The binder covers a mostly helical surface of a DUF4347 domain-containing protein from Trichocoleus, where leucine, valine, methionine and tryptophan side chains lie among polar and charged ones. The binder itself is a 66-residue minibinder. All structures and outcomes described here are computed, and none rests on a binding measurement.

Target sequence: MTATLQKAPAASLTFSASAASREIVFIDPAVTDYPDLVTGVRSGVEVVVLEAMADGVEQISSVLAQRHNLTAVHVVSHGSPGRVQLGTSELSLETIDRYSWELQAWAESLTNTAELLIYGCEVAKDDRGWVFVNMVHSLTGANVADSPLSRLTDSN

Starting binder: MTIDEDFELIESLIKGGRFEDAIEAIYLAYKKIKSDPSLSDAERARYIQMVKEAMDMFAIYHRLLN

Here is the predicted structure of the unmutated complex.
């Protein structure tokens, strides 16, 4: 008769599946009254103010490289159709080929359905805006759109 | 180069995986389309549609080759 009772009481390993949105906003300090925007961002969104005297695309890339599974990236900047002003740099139809590597690397920090939302300008307007946002979409994998500030400041 | 020849180049660059060069070529074609006073409204709209089709092809090939 061999009965071996060796089992310790089972320790339950509980895994919580994260369903929480992970969101970050980059605010260009050239935006008028940006400190009011910083205080107005809804809870649950990480806030980063860009340094005015450095390349903004490189700054965004450096921060995103330290994040994972972002569901939304928000950008508050000056701009126009197909143009976004970011620190000392411009992301636009004229410059996007110089930032192709950086934009492709952003995809590694994003979920498959992540949004890239751009505020305070009409970046997606006209055929110029459409071409630009589709280039950014193709490089980053993010769903790119203009957004009203209420998306960033209102709870839910 | 004519605008039609621009699109032939764009297609070749995309299919060849030359994506940075393709982005530049698409931009130059777009700029030429927007600034050419000899195009009628209908011709300009057709070329803008061709830019959109090139962007669709770009997205497909970029995903496949990366």

Residues numbered up to 66 belong to the binder, while every target residue named here is numbered above 90. The starting binder meets the target with its second helix (including positions 20 to 34) and its third (including 48 to 63). Each step applies mutations to the baseline, the best design so far.

What happens with E20M+F58N+N66V?

This variant is predicted to bind worse, and it has no reliable pose. In the baseline, Glu20 hydrogen-bonds to the target's Ser100, Phe58 rests against Ser138, and Asn66, at the binder's tip, only grazes Gln104. Methionine cannot replace that hydrogen bond, and asparagine offers much less nonpolar surface than phenylalanine. Either loss could matter, but their effects cannot be separated. The baseline stays.

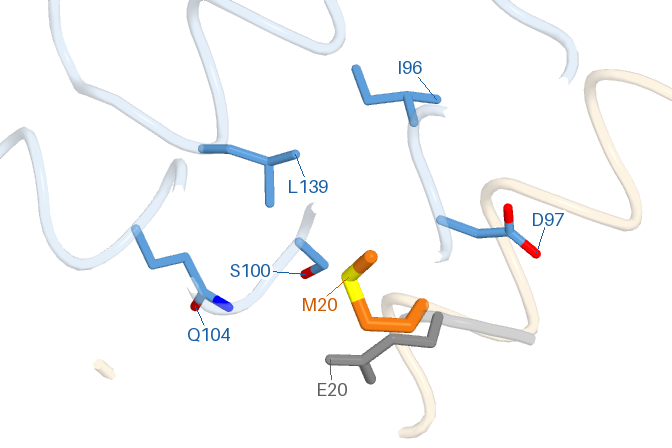
E20M overlaid on the baseline pose near target Asp97, Ser100 and Gln104, with the old side chain gray, the new one orange and target residues blue. Each close-up shows one of several predicted models, with close polar atoms joined by dashes; the text counts only contacts that most of the models share.

How does I23L+Y27H+K34Y fare?

Binding is predicted to be worse, again without a dependable pose. All three mutations fall on the second helix, where Ile23 lies against Asp97, Met135 and Leu139, Tyr27 covers Leu93 and hydrogen-bonds to Glu94, and Lys34 forms a salt bridge with Asp127. Tyrosine at 34 gives up the positive charge, and histidine at 27 has a shorter reach, so the helix may lose its grip in several places. None is kept.

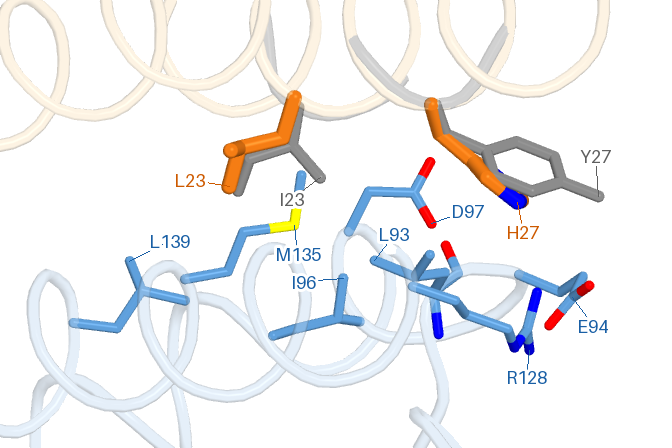
Y27H and I23L overlaid on the baseline pose, with target Leu93, Glu94, Met135 and Leu139.

What comes of Y27H+Y30H+M55W?

The design is predicted to bind worse and is set aside, with no trustworthy placement on the target. Besides changing Tyr27, it removes Tyr30, which touches Leu93 and Arg128 and hydrogen-bonds to Asp127. Met55 normally fits among Trp130, Val131, Asn134 and Met135. A rigid tryptophan may not fit where flexible methionine does, and the two histidines may cover too little surface.

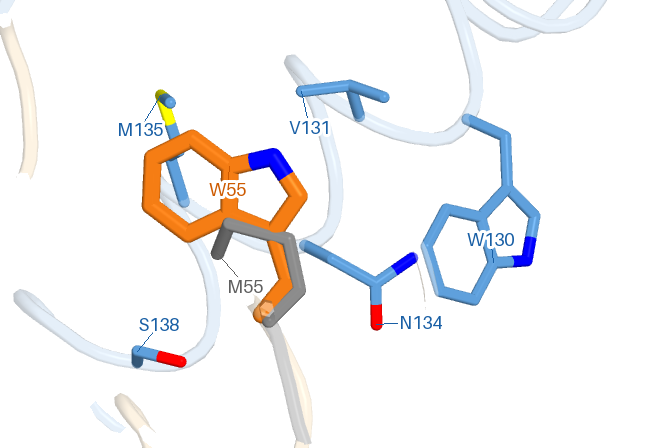
M55W overlaid on the baseline pose among target Trp130, Val131, Asn134 and Met135.

What does Y30W do by itself?

It is predicted to bind far better and becomes the baseline. Trp30 hydrogen-bonds to Asp127 as the tyrosine did, but its ring lies against Trp130 and Val131 instead of Leu93 and Arg128. The binder shifts as a whole: Ile23 leaves Met135 and gains Leu93, while Glu20 leaves Ser100 and settles near Asp97, a like charge.

Since this is a single mutation, the gain belongs to it. A plausible reading is that the broad indole ring favors a pose that buries the nonpolar patch at Trp130 and Val131. The gain may owe as much to that pose as to the ring itself.

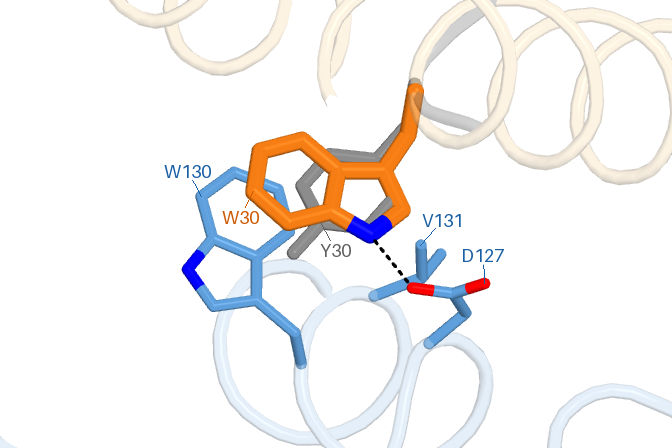
Y30W beside target Asp127, Trp130 and Val131, with the earlier binder laid onto the variant's pose.

Where does E20R+R63K lead?

The pair is predicted to bind better, and both mutations are carried forward. Glu20 had placed a negative charge next to the target's Asp97. Arg20 still rests against that residue but removes the repulsion, although no salt bridge appears. Lys63 only brushes Trp101 and Gln104, much as Arg63 brushed Gln104. The charge reversal is therefore the likelier cause, though it is not tested alone.

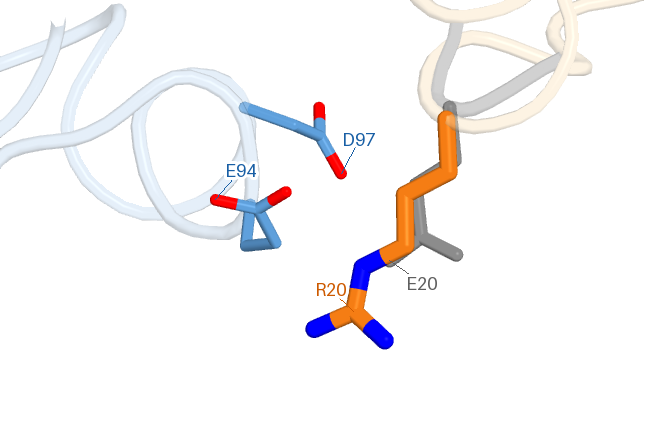
E20R with target Glu94 and Asp97.

What is the effect of K52R+A59G?

The variant is predicted to bind about as well as the baseline, which stays in place. Arg52 trades lysine's packing on Trp130 for a hydrogen bond to Asn134. Gly59 keeps the hydrogen bond to Gln104, which is made through the binder's backbone and needs no side chain. The backbone at 55 and 56 gains hydrogen bonds to Ser138, while Arg20 loses touch with Asp97 and Phe58 with Leu139. These gains and losses appear to cancel.

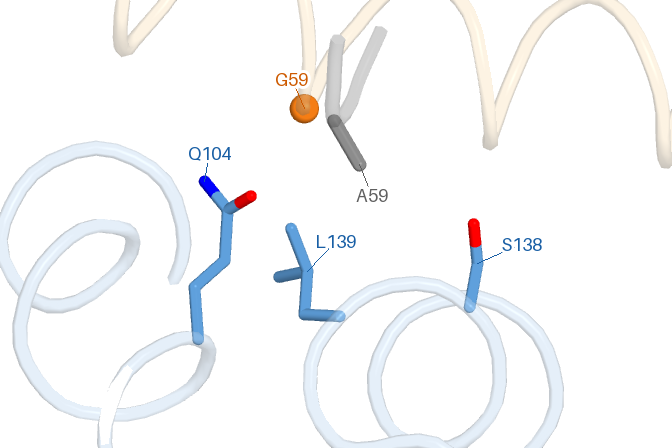
A59G with target Gln104, Ser138 and Leu139.

How does the binder respond to K31L+H62L?

Predicted binding is far worse, and no credible pose emerges. In the baseline, Lys31 lies against Asp127, while His62 hydrogen-bonds to both the side chain and backbone of Asp97 and touches Ser100. Each mutation thus puts a purely nonpolar side chain beside an aspartate. Leucine can neither complement the charge nor donate a side-chain hydrogen bond, which probably makes it a poor neighbor. Both are dropped.

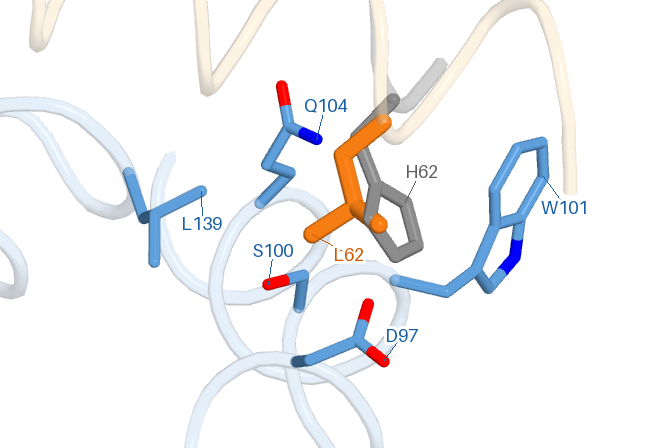
H62L overlaid on the baseline pose near target Asp97, Ser100 and Trp101.

And F19M+R20Y+A59P?

This combination is predicted to bind far worse, lacks a reliable pose and is discarded. Phe19 has only a glancing contact with Asp97, though replacing it could affect the binder's own packing. Tyr20 removes the positive charge beside that aspartate. Pro59 lands within the third helix, where alanine's backbone hydrogen-bonds to Gln104. Proline lacks an amide hydrogen and tends to bend helices, making it a strong but unconfirmed suspect.

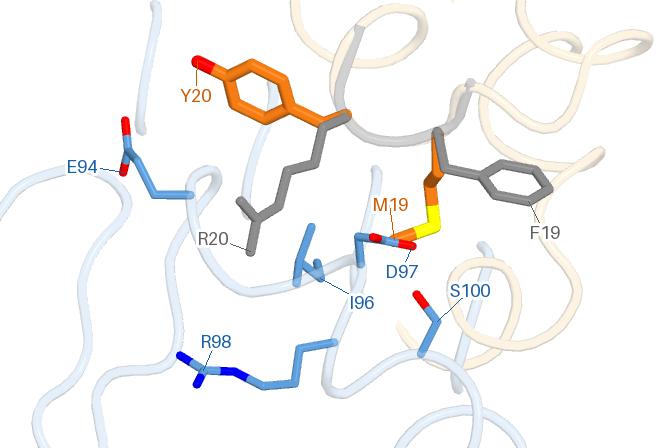
R20Y and F19M overlaid on the baseline pose near target Glu94, Ile96 and Asp97.

What follows from M55I+D56E+H62K?

The result is predicted to bind worse, so the baseline holds. Ile55 still touches Asn134 and Met135 but loses methionine's contact with Val131. Glu56 preserves aspartate's hydrogen bond to Ser138, and Lys62 replaces histidine's hydrogen bonds to Asp97 with a salt bridge. Elsewhere, Ile23 swaps Ile96 for Met135, and Ala59 and Asn66 gain contacts. The shorter, branched isoleucine may fill its site less well, and an exposed salt bridge need not be worth more than the bonds it replaces.

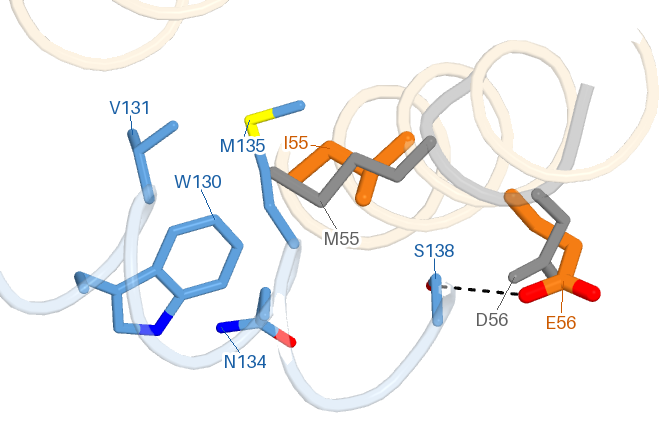
M55I and D56E with target Val131, Asn134, Met135 and Ser138.

How does D56Q+A59E turn out?

It is predicted to bind far worse and is not adopted. Gln56 loses the hydrogen bond to Ser138 and scarcely reaches that residue. Glu59 presses against Gln104 and Leu139, and the backbone hydrogen bond to Gln104 disappears. A longer, charged side chain next to a leucine is costly to bury and may hold the helix away from the target, although the two mutations are not separated here.

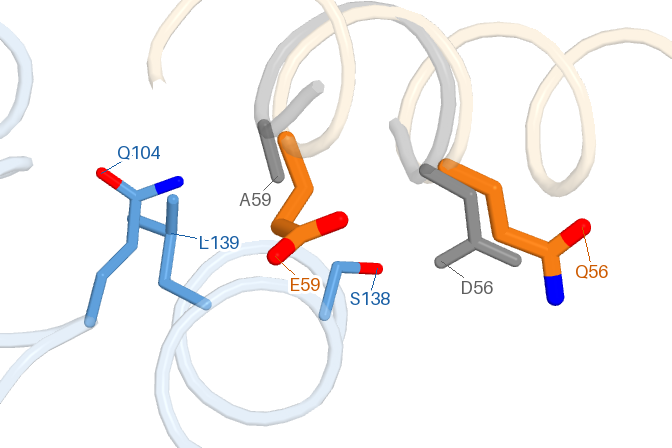
A59E and D56Q with target Gln104, Ser138 and Leu139.

What about K52N+A59L+K63F?

These mutations give a design predicted to bind far worse, with no dependable pose, and none survives. Asparagine lacks the long carbon chain that Lys52 lays on Trp130. Leucine adds bulk at 59, where the backbone comes close to Gln104, and phenylalanine replaces a lysine that hardly meets Trp101 and Gln104. Crowding at 59 would fit the previous step, but the other two mutations may contribute.

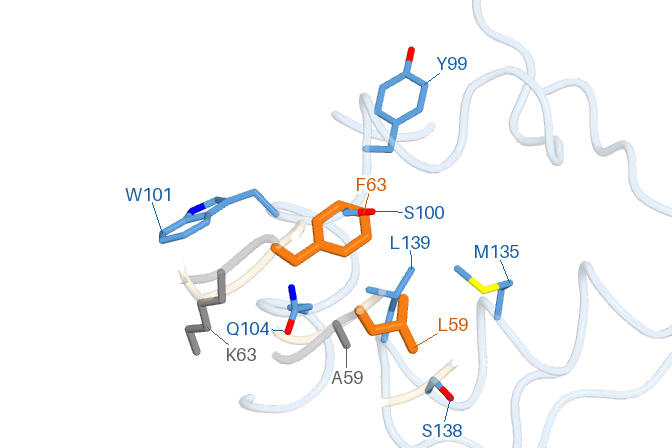
K63F and A59L overlaid on the baseline pose near target Trp101, Gln104, Ser138 and Leu139.

What does Y27W+I48Y bring?

Binding is predicted to be far worse, and the baseline is unchanged. Trp27 keeps tyrosine's contacts in this pose, Asp127 and Arg128, and adds Val131. Tyr48, however, makes only marginal contact with Trp130, against which Ile48 had packed. Around Asp127, Trp30 loses its hydrogen bond and Lys31 its contact, while Lys34 gains a contact. The larger rings seem to disturb the fit at this end, though these modest changes do not fully explain so large a drop.

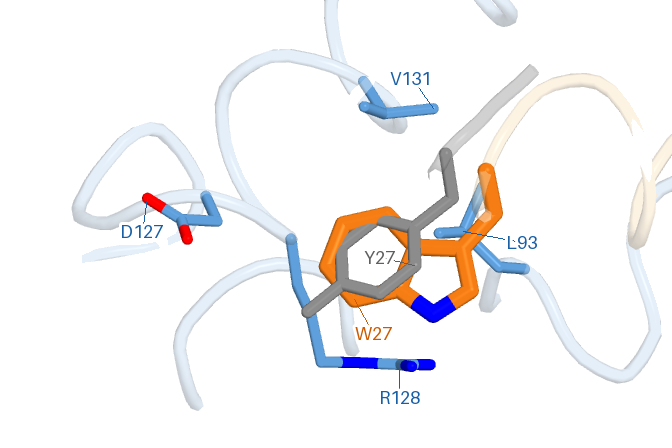
Y27W with target Leu93, Asp127, Arg128 and Val131.

How do things stand after K31N+K52N?

The variant is predicted to bind far worse and cannot be placed with confidence, so both lysines stay. Lys31 had rested on Asp127 and Lys52 on Trp130. Asparagine is shorter, uncharged and less favorable in a helix. Arginine was tolerated at 52 alongside A59G, so length or positive charge may matter there more than lysine specifically.

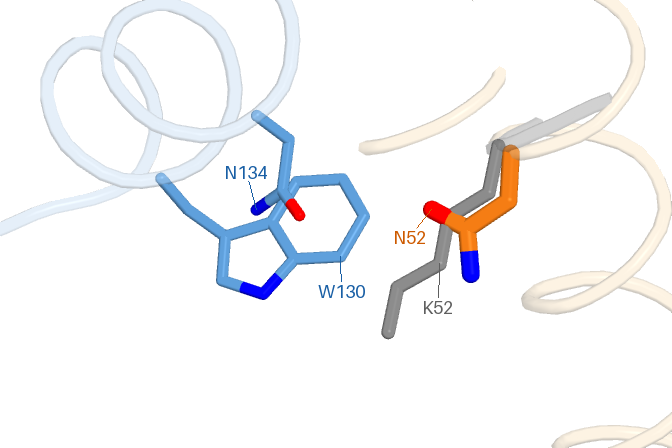
K52N overlaid on the baseline pose near target Trp130 and Asn134.

What happens with I23V+W30Y+F58Y?

This design is predicted to bind better and takes over as the baseline. Val23 keeps isoleucine's contacts with Leu93 and Ile96. Tyr58 lies on Met135 and Leu139 as phenylalanine did, and its hydroxyl allows a new hydrogen bond to Ser100. Tyr27 also gains Leu93, and Ala59 gains Ser138.

Position 30 returns to tyrosine yet stays against Asp127, Trp130 and Val131, without the hydrogen bond. Tryptophan is therefore not required for this arrangement in the present sequence. The new bond from Tyr58 is an appealing explanation for the gain, but no variant isolates it.

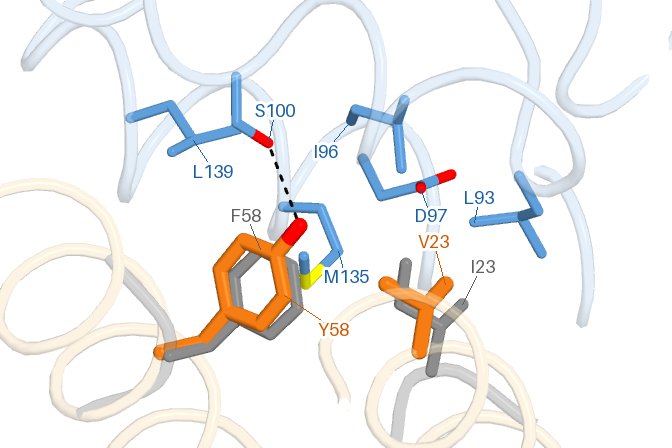
F58Y and I23V with target Leu93, Ile96, Ser100, Met135 and Leu139.

What does D56H+K63S do?

Predicted binding is essentially unchanged, and the baseline is retained. His56 gives up the hydrogen bond to Ser138, and Ala59 also loses contact with that serine. Ser63 skims Gln104, as lysine did. The bond from position 56 thus seems dispensable, which points to Glu59 as the likelier problem in D56Q+A59E.

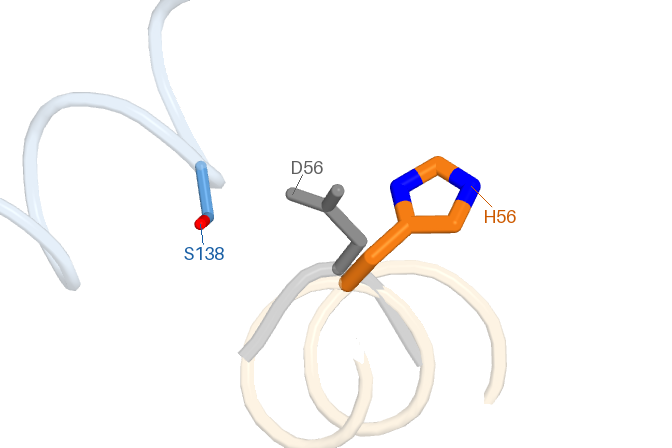
D56H beside target Ser138.

How does Y30I+A59Q+H62L compare?

It is predicted to bind far worse and is not kept. Ile30 touches the same target residues as tyrosine, but without an aromatic face. Gln59 retains the backbone hydrogen bond to Gln104 and loses Leu139. Leu62 lies against Ser100, Trp101 and Gln104, giving up histidine's hydrogen bond to the Asp97 backbone. Positions 63 and 66 gain contacts, while Tyr27 loses Val131 and Lys31 loses Asp127. Added contact near the binder's tip apparently cannot make up for a poorer fit elsewhere.

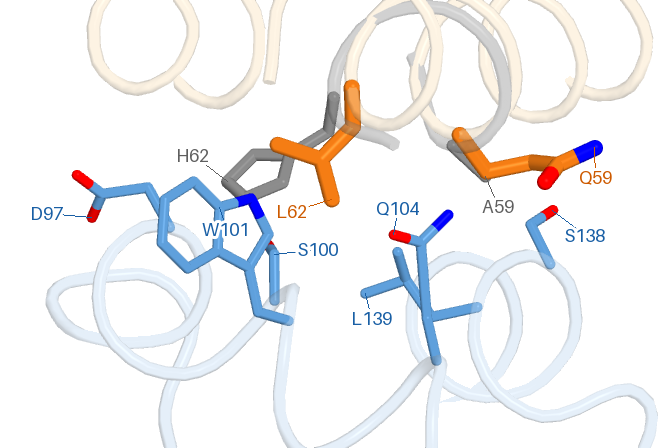
H62L and A59Q with target Asp97, Ser100, Trp101, Gln104 and Leu139.

The best design overall is the one produced by I23V+W30Y+F58Y. It differs from the start by E20R+I23V+F58Y+R63K, has a confidently modelled interface, and is predicted to bind far better than the starting binder.

Final binder: MTIDEDFELIESLIKGGRFRDAVEAIYLAYKKIKSDPSLSDAERARYIQMVKEAMDMYAIYHKLLN

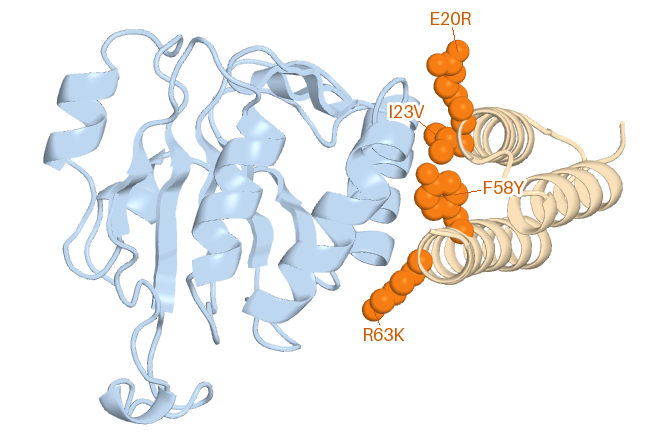
The whole final complex, with the target pale blue, the binder pale orange and the side chains that differ from the start as orange spheres.

What, then, does this target want from a binder?

The predictions favor nonpolar coverage of its exposed hydrophobic residues. That means an aromatic ring at binder position 30 against Trp130 and Val131, Met55 across Val131 and Met135, and valine or isoleucine at 23 against Leu93 and Ile96. Tyr27 spans Leu93 to Val131, while Ile48, Val51 and the long chain of Lys52 surround Trp130. Tyr58 covers Met135 and Leu139 while hydrogen-bonding to Ser100.

Near the target's aspartates, the predictions favor positive or hydrogen-bonding partners: Arg20 and His62 by Asp97, and Lys31 and Lys34 by Asp127. Position 59 appears to need a small residue, while 56 and 63 seem more forgiving. The changes to avoid are a negative charge at 20, bulk or proline at 59, leucine at 31 or 62, asparagine at 31 or 52, and larger rings at 27 and 48. Most of these preferences come from mutations made together, so they remain inferences about each position.